# Editing a nanobody against translation initiation factor SUI1

The target is translation initiation factor SUI1 from Pseudanabaena.

Target sequence: MTKNRVVYREFGTPEEDDADNNVVDLPPQQQNIRIQATRRGRGGKTVTEVTGFQTTPENLNKLTKQLKNQCGAGGTAKDQAIEIQGDCAQKILQILLSLGYKAKVSGGK

Starting nanobody, numbered sequentially along the chain: DVQLQESGGGLVQAGGSLRLSCAASGSILSLLIVGWWRQAPGKEREFVARIFDNTDTLLADSVKGRFTISIDSAENTLALQMNRLKPEDTAVYYCFAFRGGRYWGQGTQVTVSS

Folding the sequences together gives this model.
């Protein structure tokens, strides 16, 4: 019968590729992620900031797409951080923990 | 919601192998994240392995090269192949899924004797 759909994929290694060097791409377990919902912007709208990534832009963009989808909200990635519109901190926490990140919600009173 | 049931646990000598399986109540391919966590006595539950969006696999550093995670879509099961087992792998192993929330199986005991 259909055998294992073995899906064994490694994260990218965090060192020399072709072009060399200094591509930052740590395993999720070695990244300490902070998640913080804050009120800002126009009308005091809430945004959820996710910081502390040490990964490639490609990984960050892929993760951003999924977080936007799961939160039903807009968002963007920049400079090892992701910003999602609205207060989505707890859902983002659960997703990141489920993906293997060390993540914590911080901030707010 | 999602119901998960593990099987395949047991007692094994160090260096040995075990294969865990997890049956899901719905299509396993419909789950955004599926994986395995474990909890040793007196410790918090810790990440072991997961598959994200059916294709993106990650294993914890402590099990890389020894464990393999896979989906058998025909059997609708998630598997964890555990090779070269060590006493520190002794734990209750939980099947895990995320779809809008986190879902856990009841756990299966794996005991690795020295």
């Amino acid at each position: 019968m259909t055998k294992n759909r073995v899906v064994y994929r490694e994260f990218g290694t965090p060192e020399e590729d072709d072009a060399d060097n200094n591509v930052v791409d740590l395993p999720p377990q070695q990244q300490n992620i902070r998640i913080q919902a804050t009120r800002r912007g126009r009308g005091g709208k809430t945004v959820t900031e996710v910081t502390g990534f040490q990964t490639t832009p490609e990984n960050l963009n892929k993760l951003t797409k999924q977080l936007k989808n799961q939160c039903g909200a807009g968002g963007t990635a920049k400079d090892q951080a992701i910003e999602i519109q609205g207060d989505c901190a707890q859902k983002i926490l659960q997703i990141l923990l489920s993906l293997g990140y060390k993540a914590k919600v911080s901030g707010g009173k | 919601d999602v119901q998960l049931q593990e099987s395949g646990g047991g007692l094994v000598q160090a260096g040995g192998s075990l294969r865990l399986s997890c049956a899901a109540s719905g299509s396993i391919l419909s789950l955004l994240i599926v994986g395995w966590w474990r909890q040793a006595p007196g410790k918090e539950r810790e990440f072991v392995a997961r598959i994200f969006d059916n294709t993106d696999t990650l294993l914890a550093d402590s099990v890389k090269g020894r464990f393999t995670i896979s989906i058998d879509s025909a059997e609708n099961t998630l598997a964890l192949q555990m090779n070269r087992l060590k006493p520190e792998d002794t734990a209750v192993y939980y099947c895990f899924a995320f779809r809008g929330g986190r879902y856990w199986g009841q756990g299966t005991q794996v005991t690795v004797s020295s």

All structures and changes in binding described here are computed predictions, and none has been checked by experiment.

## Step 1: Leu58 and Phe96

The nanobody gets histidine in place of Leu58 and tyrosine in place of Phe96. Predicted affinity decreases sharply. Originally, Leu58 rests against target Pro28 and Phe96 against target Ser98, but the variant has no reliable placement. Added polarity may suit these contacts poorly, though either edit could be responsible. The starting sequence remains the working design.

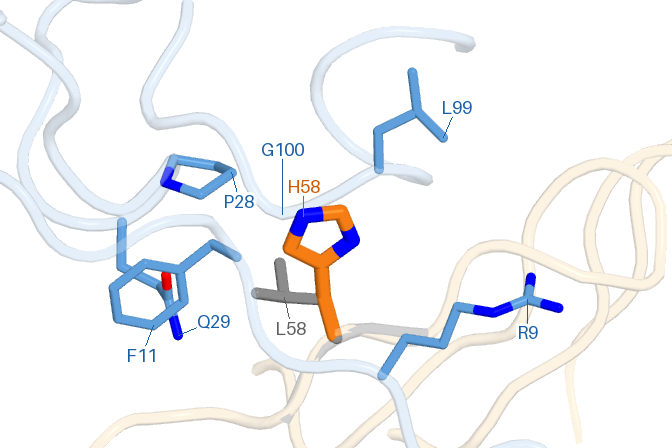
Histidine (orange) in place of Leu58 (gray), overlaid on the earlier pose, with target residues including Pro28, Gln29 and Leu99 in blue. Each close-up shows one of several predicted models, with close polar atoms joined by dashes; the discussion ignores those that don't recur across predictions.

## Step 2: Ile33 and Thr57

With glutamine in place of Ile33 and methionine in place of Thr57, the nanobody is predicted to bind far worse. Ile33, in the CDR1 binding loop, lies against target Ser98 and Leu99, while Thr57 has no steady partner. A polar amide beside that leucine is a plausible cause, but the variant's own contacts are uncertain.

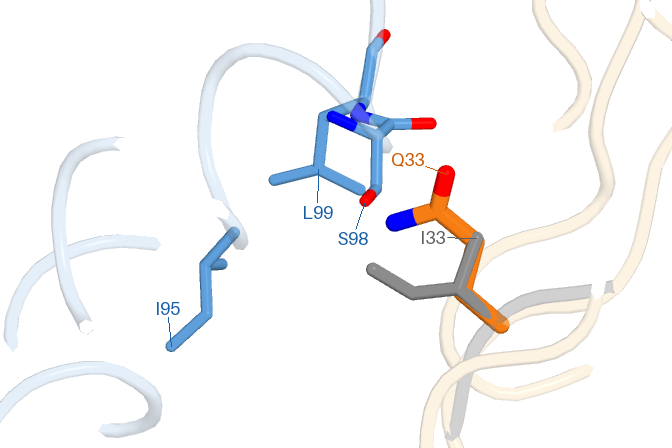
Glutamine in place of Ile33, overlaid on the earlier pose beside target Ile95, Ser98 and Leu99.

## Step 3: Leu32 and Asp53

Isoleucine in place of Leu32, with glutamate in place of Asp53, is predicted to be neutral. Position 32 trades target Gln70 for Gln66, one helical turn away. The longer Glu53 forms a hydrogen bond to target Gln66, which Asp53 only grazes. The new bond brings no clear net gain, and neither edit is kept.

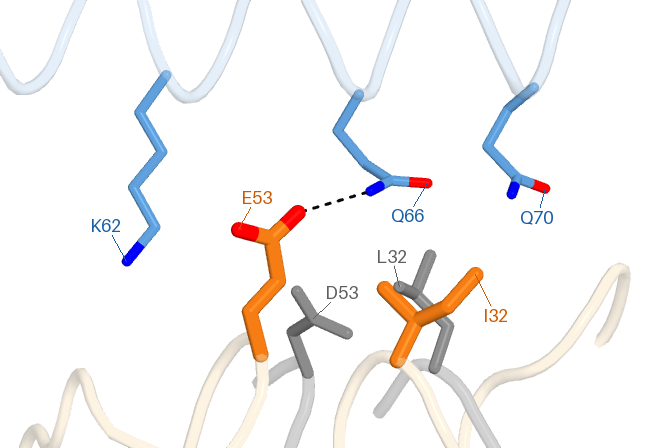
Isoleucine in place of Leu32 and glutamate in place of Asp53, with target Lys62, Gln66 and Gln70.

## Step 4: Arg50, Phe52 and Asp53

CDR2 receives asparagine in place of Arg50, tryptophan in place of Phe52 and glutamate in place of Asp53. The calculation strongly disfavors the set. In the working design, Arg50 lies against target Leu99 and hydrogen-bonds to its backbone, while Phe52 touches target Gln66 and Leu99. Asparagine is probably too short to replace arginine, and tryptophan may crowd the site.

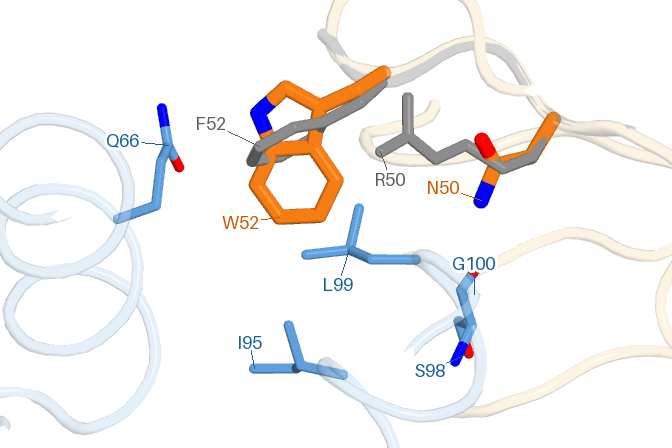
Tryptophan in place of Phe52 and asparagine in place of Arg50, overlaid on the earlier pose near target Gln66 and Leu99.

## Step 5: Ile33 and Arg50

Next come valine in place of Ile33 and serine in place of Arg50. The modelled interaction gets much weaker. Both original residues touch target Leu99, and both replacements are smaller. No dependable pose emerges, but the pair probably leaves that leucine poorly covered and its backbone without a partner.

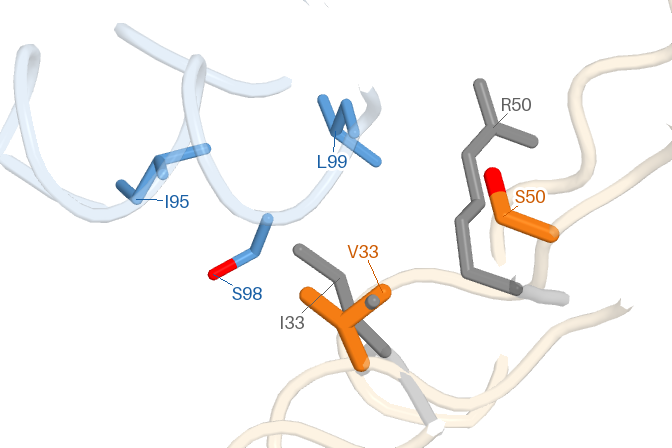
Valine in place of Ile33 and serine in place of Arg50, with target Ile95, Ser98 and Leu99.

## Step 6: Thr57 and Phe96

Proline in place of Thr57, with methionine in place of Phe96, is predicted to be beneficial. Position 57 has no steady contact before or after, and Met96 meets target Ser98 as Phe96 did. The pose shifts, however, and framework Trp37 also reaches target Ser98. Proline may stiffen CDR2, or flexible methionine may allow a closer fit. Both edits enter the working design.

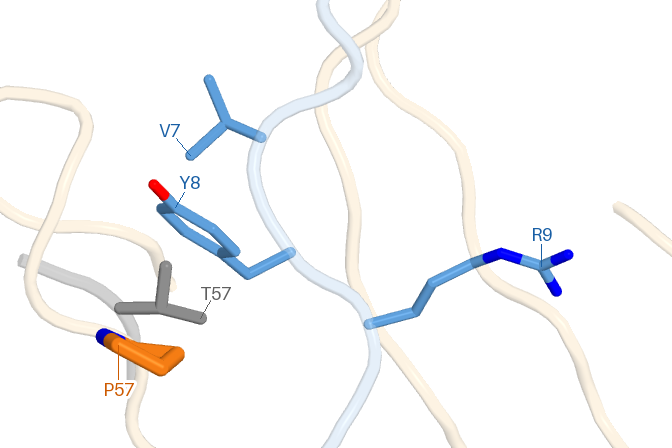
Proline in place of Thr57, with target Val7, Tyr8 and Arg9.

## Step 7: Asn54, Leu58 and Arg99

This step puts glycine in place of Asn54, tyrosine in place of Leu58 and lysine in place of Arg99. Predicted affinity stays about the same. Tyr58 spans target Pro27 and Pro28, where leucine reaches only Pro28. Gly54 brushes target Arg9 and Phe11, and position 99 still lacks a steady partner. Binder Phe52 gains contact with target Leu63, and binder Ser73 hydrogen-bonds to the backbone of target Val6. Despite these extra contacts, nothing is carried forward.

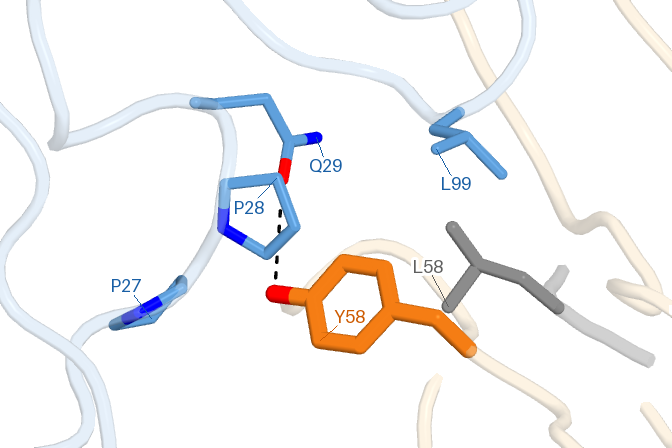
Tyrosine in place of Leu58, with target Pro27, Pro28, Gln29 and Leu99.

## Step 8: Gly100 and Arg102

CDR3 takes leucine in place of Gly100 and asparagine in place of Arg102. The pair is predicted to be highly deleterious. Binder Gly100 skims target Gln70 and Lys91, while Arg102 hydrogen-bonds to target Gln94 and lies along Leu97 and Ser98. The variant cannot be placed reliably. Leucine may distort a turn that needs glycine, or asparagine may fit poorly.

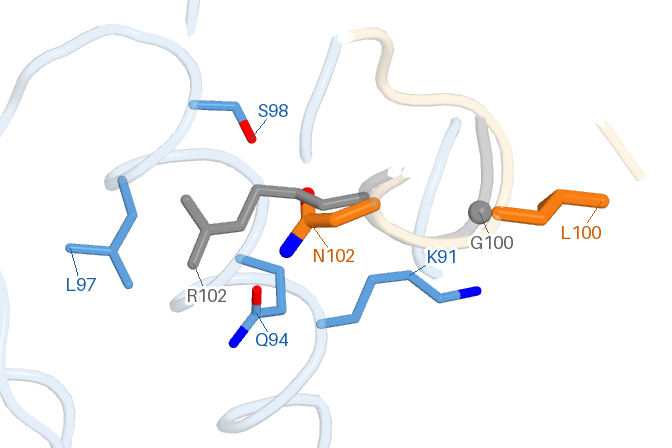
Asparagine in place of Arg102 and leucine in place of Gly100, overlaid on the earlier pose near target Lys91, Gln94, Leu97 and Ser98.

## Step 9: Arg50 and Leu59

With leucine in place of Arg50 and proline in place of Leu59, predicted affinity decreases steeply. A leucine side chain cannot supply arginine's hydrogen bond to the backbone of target Leu99. Binder Leu59 only grazes target Phe11 and Gln29, but proline there could disturb the nanobody's own backbone.

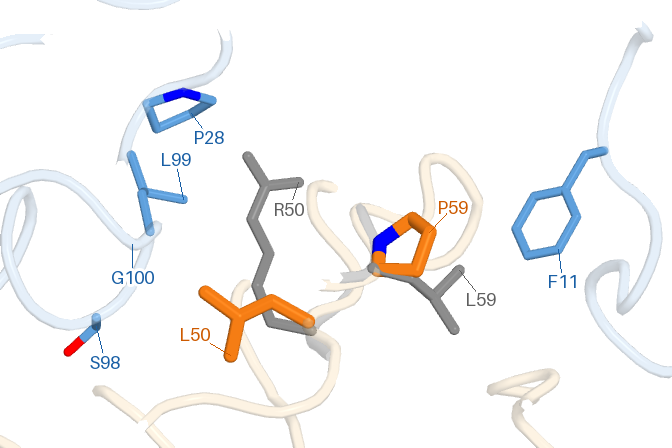
Leucine in place of Arg50 and proline in place of Leu59, overlaid on the earlier pose near target Phe11, Pro28 and Leu99.

## Step 10: Ile33 and Asn54

Leucine in place of Ile33, with glutamine in place of Asn54, is strongly disfavored by the calculation. Asn54 has no steady contact, so suspicion falls on position 33, though the edits are not separated. Leucine matches isoleucine in size but branches farther from the backbone, which may spoil the fit against target Ser98 and Leu99.

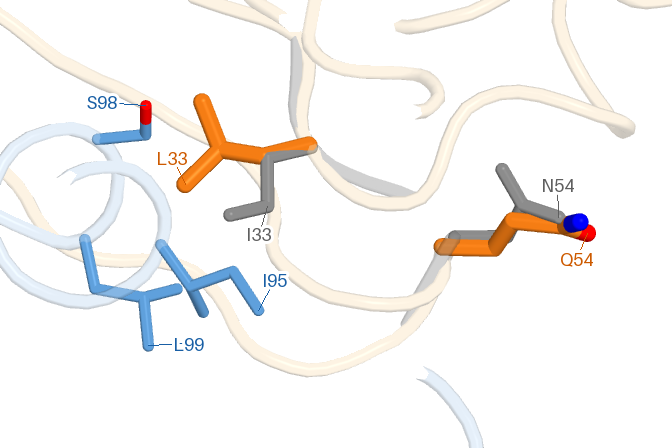
Leucine in place of Ile33 and glutamine in place of Asn54, overlaid on the earlier pose with target Ile95, Ser98 and Leu99.

## Step 11: Phe52 and Phe98

The edits are tyrosine in place of Phe52 and leucine in place of Phe98. This variant is predicted to bind far worse. Both original rings lie on target helices, Phe52 against Gln66 and Leu99, and Phe98 against Gln94 and Ile95. The added hydroxyl may be hard to accommodate, or leucine may cover too little surface.

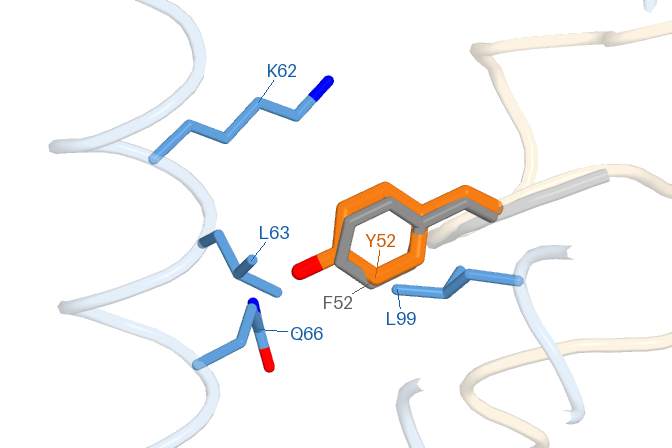
Tyrosine in place of Phe52, overlaid on the earlier pose beside target Lys62, Leu63, Gln66 and Leu99.

## Step 12: Leu58, Arg99 and Arg102

This step puts tyrosine in place of Leu58, lysine in place of Arg99 and alanine in place of Arg102. The modelled interaction gets stronger. Where leucine touches only target Pro28, Tyr58 covers Pro27, Pro28 and Gln29, and hydrogen-bonds to both the backbone and side chain of Gln29. Aromatic rings sit well against proline, and the hydroxyl suits the polar neighbor.

Lys99 has no steady contact, Ala102 gives up arginine's contacts with target Gln94, Leu97 and Ser98, and binder Trp37 moves from target Ser98 to Leu97. The edits at 58 and 99 also appear in the neutral step 7, so tyrosine cannot take sole credit. Trimming Arg102, or retaining Asn54, may help it settle. All three edits join the working design.

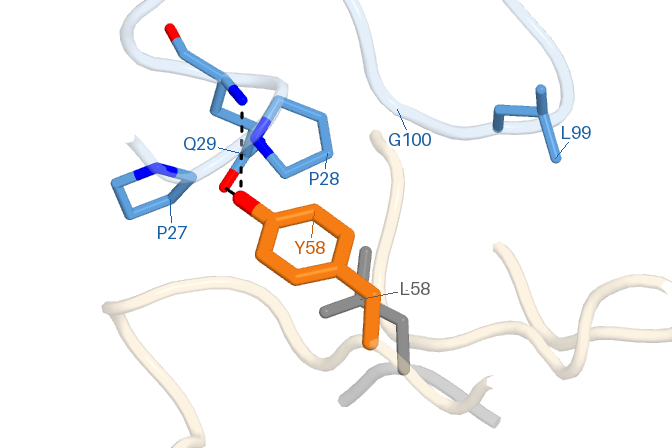
Tyrosine in place of Leu58, with target Pro27, Pro28, Gln29, Leu99 and Gly100.

## Step 13: Asn54 and Leu59

Aspartate in place of Asn54, with isoleucine in place of Leu59, is predicted to be highly deleterious. In the working design, Asn54 now brushes target Phe11 and Leu59 rests on target Gly12. A new charge or altered branching might unsettle the fit to this loop, but such modest contacts do not explain so large an effect.

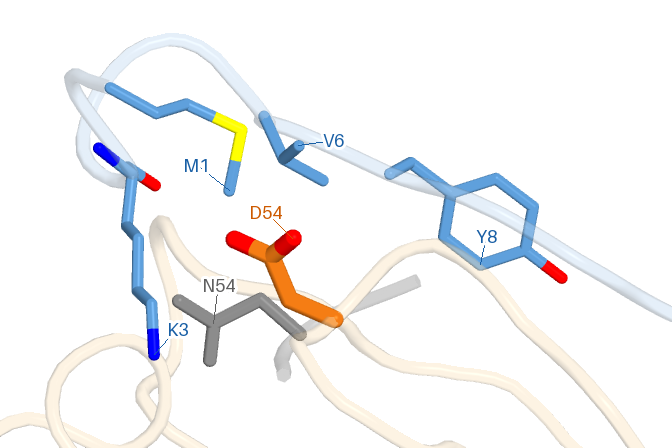
Aspartate in place of Asn54, with target Met1, Lys3, Val6 and Tyr8.

## Step 14: Leu32, Ile33 and Gly100

The nanobody gets threonine in place of Leu32, valine in place of Ile33 and aspartate in place of Gly100. The modelled interaction gets far weaker. Leu32 lies against target Gln66 and Gln70, and Ile33 against target Ser98 and Leu99, so smaller residues could leave gaps. Replacing the glycine may also strain CDR3. With no trustworthy pose, the cause stays open.

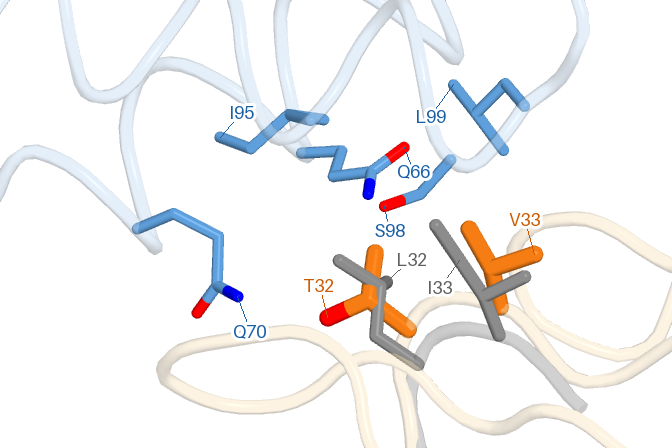
Valine in place of Ile33 and threonine in place of Leu32, with target Gln66, Gln70, Ser98 and Leu99.

## Step 15: Asn54, Thr55 and Tyr58

With leucine in place of Asn54, serine in place of Thr55 and phenylalanine in place of Tyr58, predicted affinity decreases. Phe58 still covers target Pro27, Pro28 and Gln29 but loses the hydrogen bonds. Leu54 reaches target Lys3, Ser55 makes only glancing contact, and binder Ser73 bonds to the backbone of target Val6. The missing hydroxyl is the likeliest cause, although the other edits may contribute.

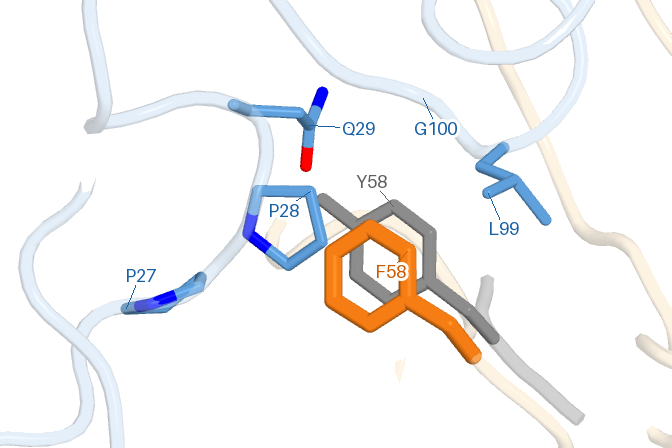
Phenylalanine in place of Tyr58, with target Pro27, Pro28 and Gln29.

## Step 16: Arg50, Ile51 and Asp53

CDR2 receives lysine in place of Arg50, valine in place of Ile51 and isoleucine in place of Asp53. The calculation heavily disfavors them. Lysine keeps the charge but lacks arginine's flat guanidinium group, which may matter for the fit at target Leu99. Valine could also loosen Ile51's contact with target Phe11, whereas Asp53 only skims target Gln66.

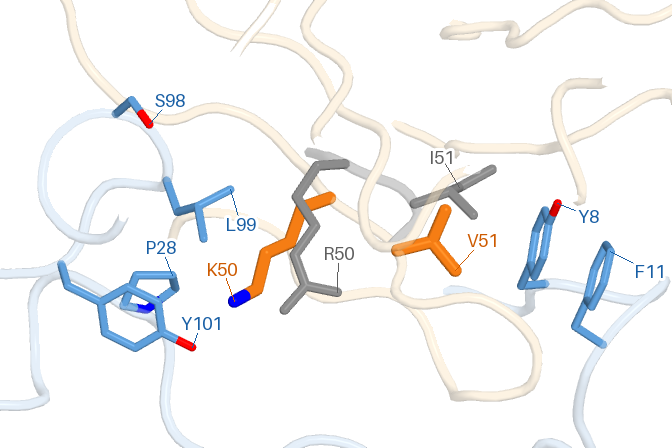
Lysine in place of Arg50 and valine in place of Ile51, with target Tyr8, Phe11 and Leu99.

## Step 17: Arg50 and Pro57

With tryptophan in place of Arg50 and phenylalanine in place of Pro57, the nanobody is predicted to bind much worse. Bulky tryptophan probably cannot reproduce arginine's bond to the backbone of target Leu99. Pro57 now rests against target Phe11, and replacing it may disturb both that contact and the shape of CDR2.

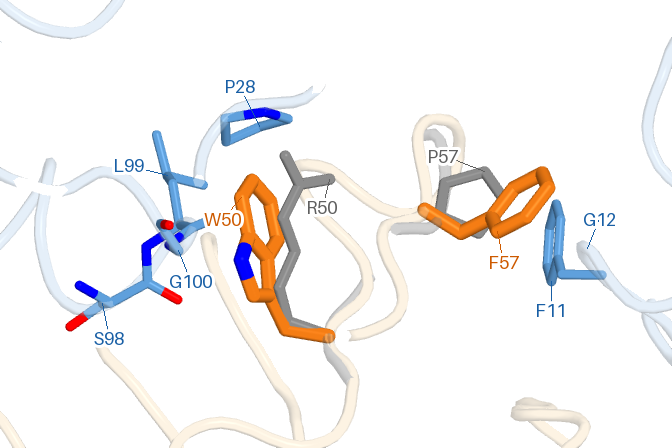
Tryptophan in place of Arg50 and phenylalanine in place of Pro57, overlaid on the earlier pose near target Phe11, Gly12 and Leu99.

## What this target wants from a binder

The best design is the working design from step 12, carrying Pro57, Tyr58, Met96, Lys99 and Ala102. It is predicted to bind far better than the start, with a confidently modelled interface.

Final sequence: DVQLQESGGGLVQAGGSLRLSCAASGSILSLLIVGWWRQAPGKEREFVARIFDNTDPYLADSVKGRFTISIDSAENTLALQMNRLKPEDTAVYYCMAFKGGAYWGQGTQVTVSS

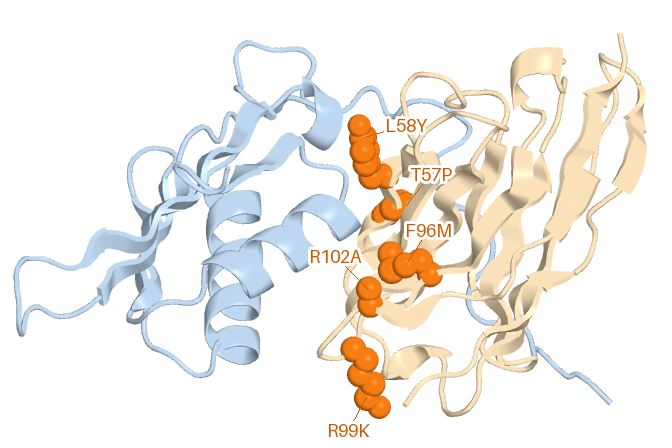
The final complex, with the target in pale blue, the nanobody in pale orange and side chains that differ from the start as orange spheres.

The predictions favor a close fit around the end of the target helix bearing Leu99. Binder Ile33, Arg50 and Phe52 all meet that leucine, with arginine also bonding to its backbone. Binder Trp37, Met96 and Phe98 add hydrophobic cover along the same helix, while Leu32 and Phe52 reach target Gln66 and Gln70 on another.

On the target's loops, the calculations favor a ring with a hydroxyl at binder position 58, facing Pro27, Pro28 and Gln29. Nonpolar Ile51, Pro57 and Leu59 of the binder hold target Phe11 and Gly12, alongside a backbone-to-backbone hydrogen bond between framework Ile69 and target Phe11.

The predictions argue most consistently against replacing binder Ile33 or Arg50, even with close relatives. Variants that replace binder Phe52, Leu59 or Gly100 also fare badly, though all these edits come in combinations, so individual blame is an inference. Extra contacts alone are a poor guide: some bring no predicted gain, and the favored design does without those of Arg102.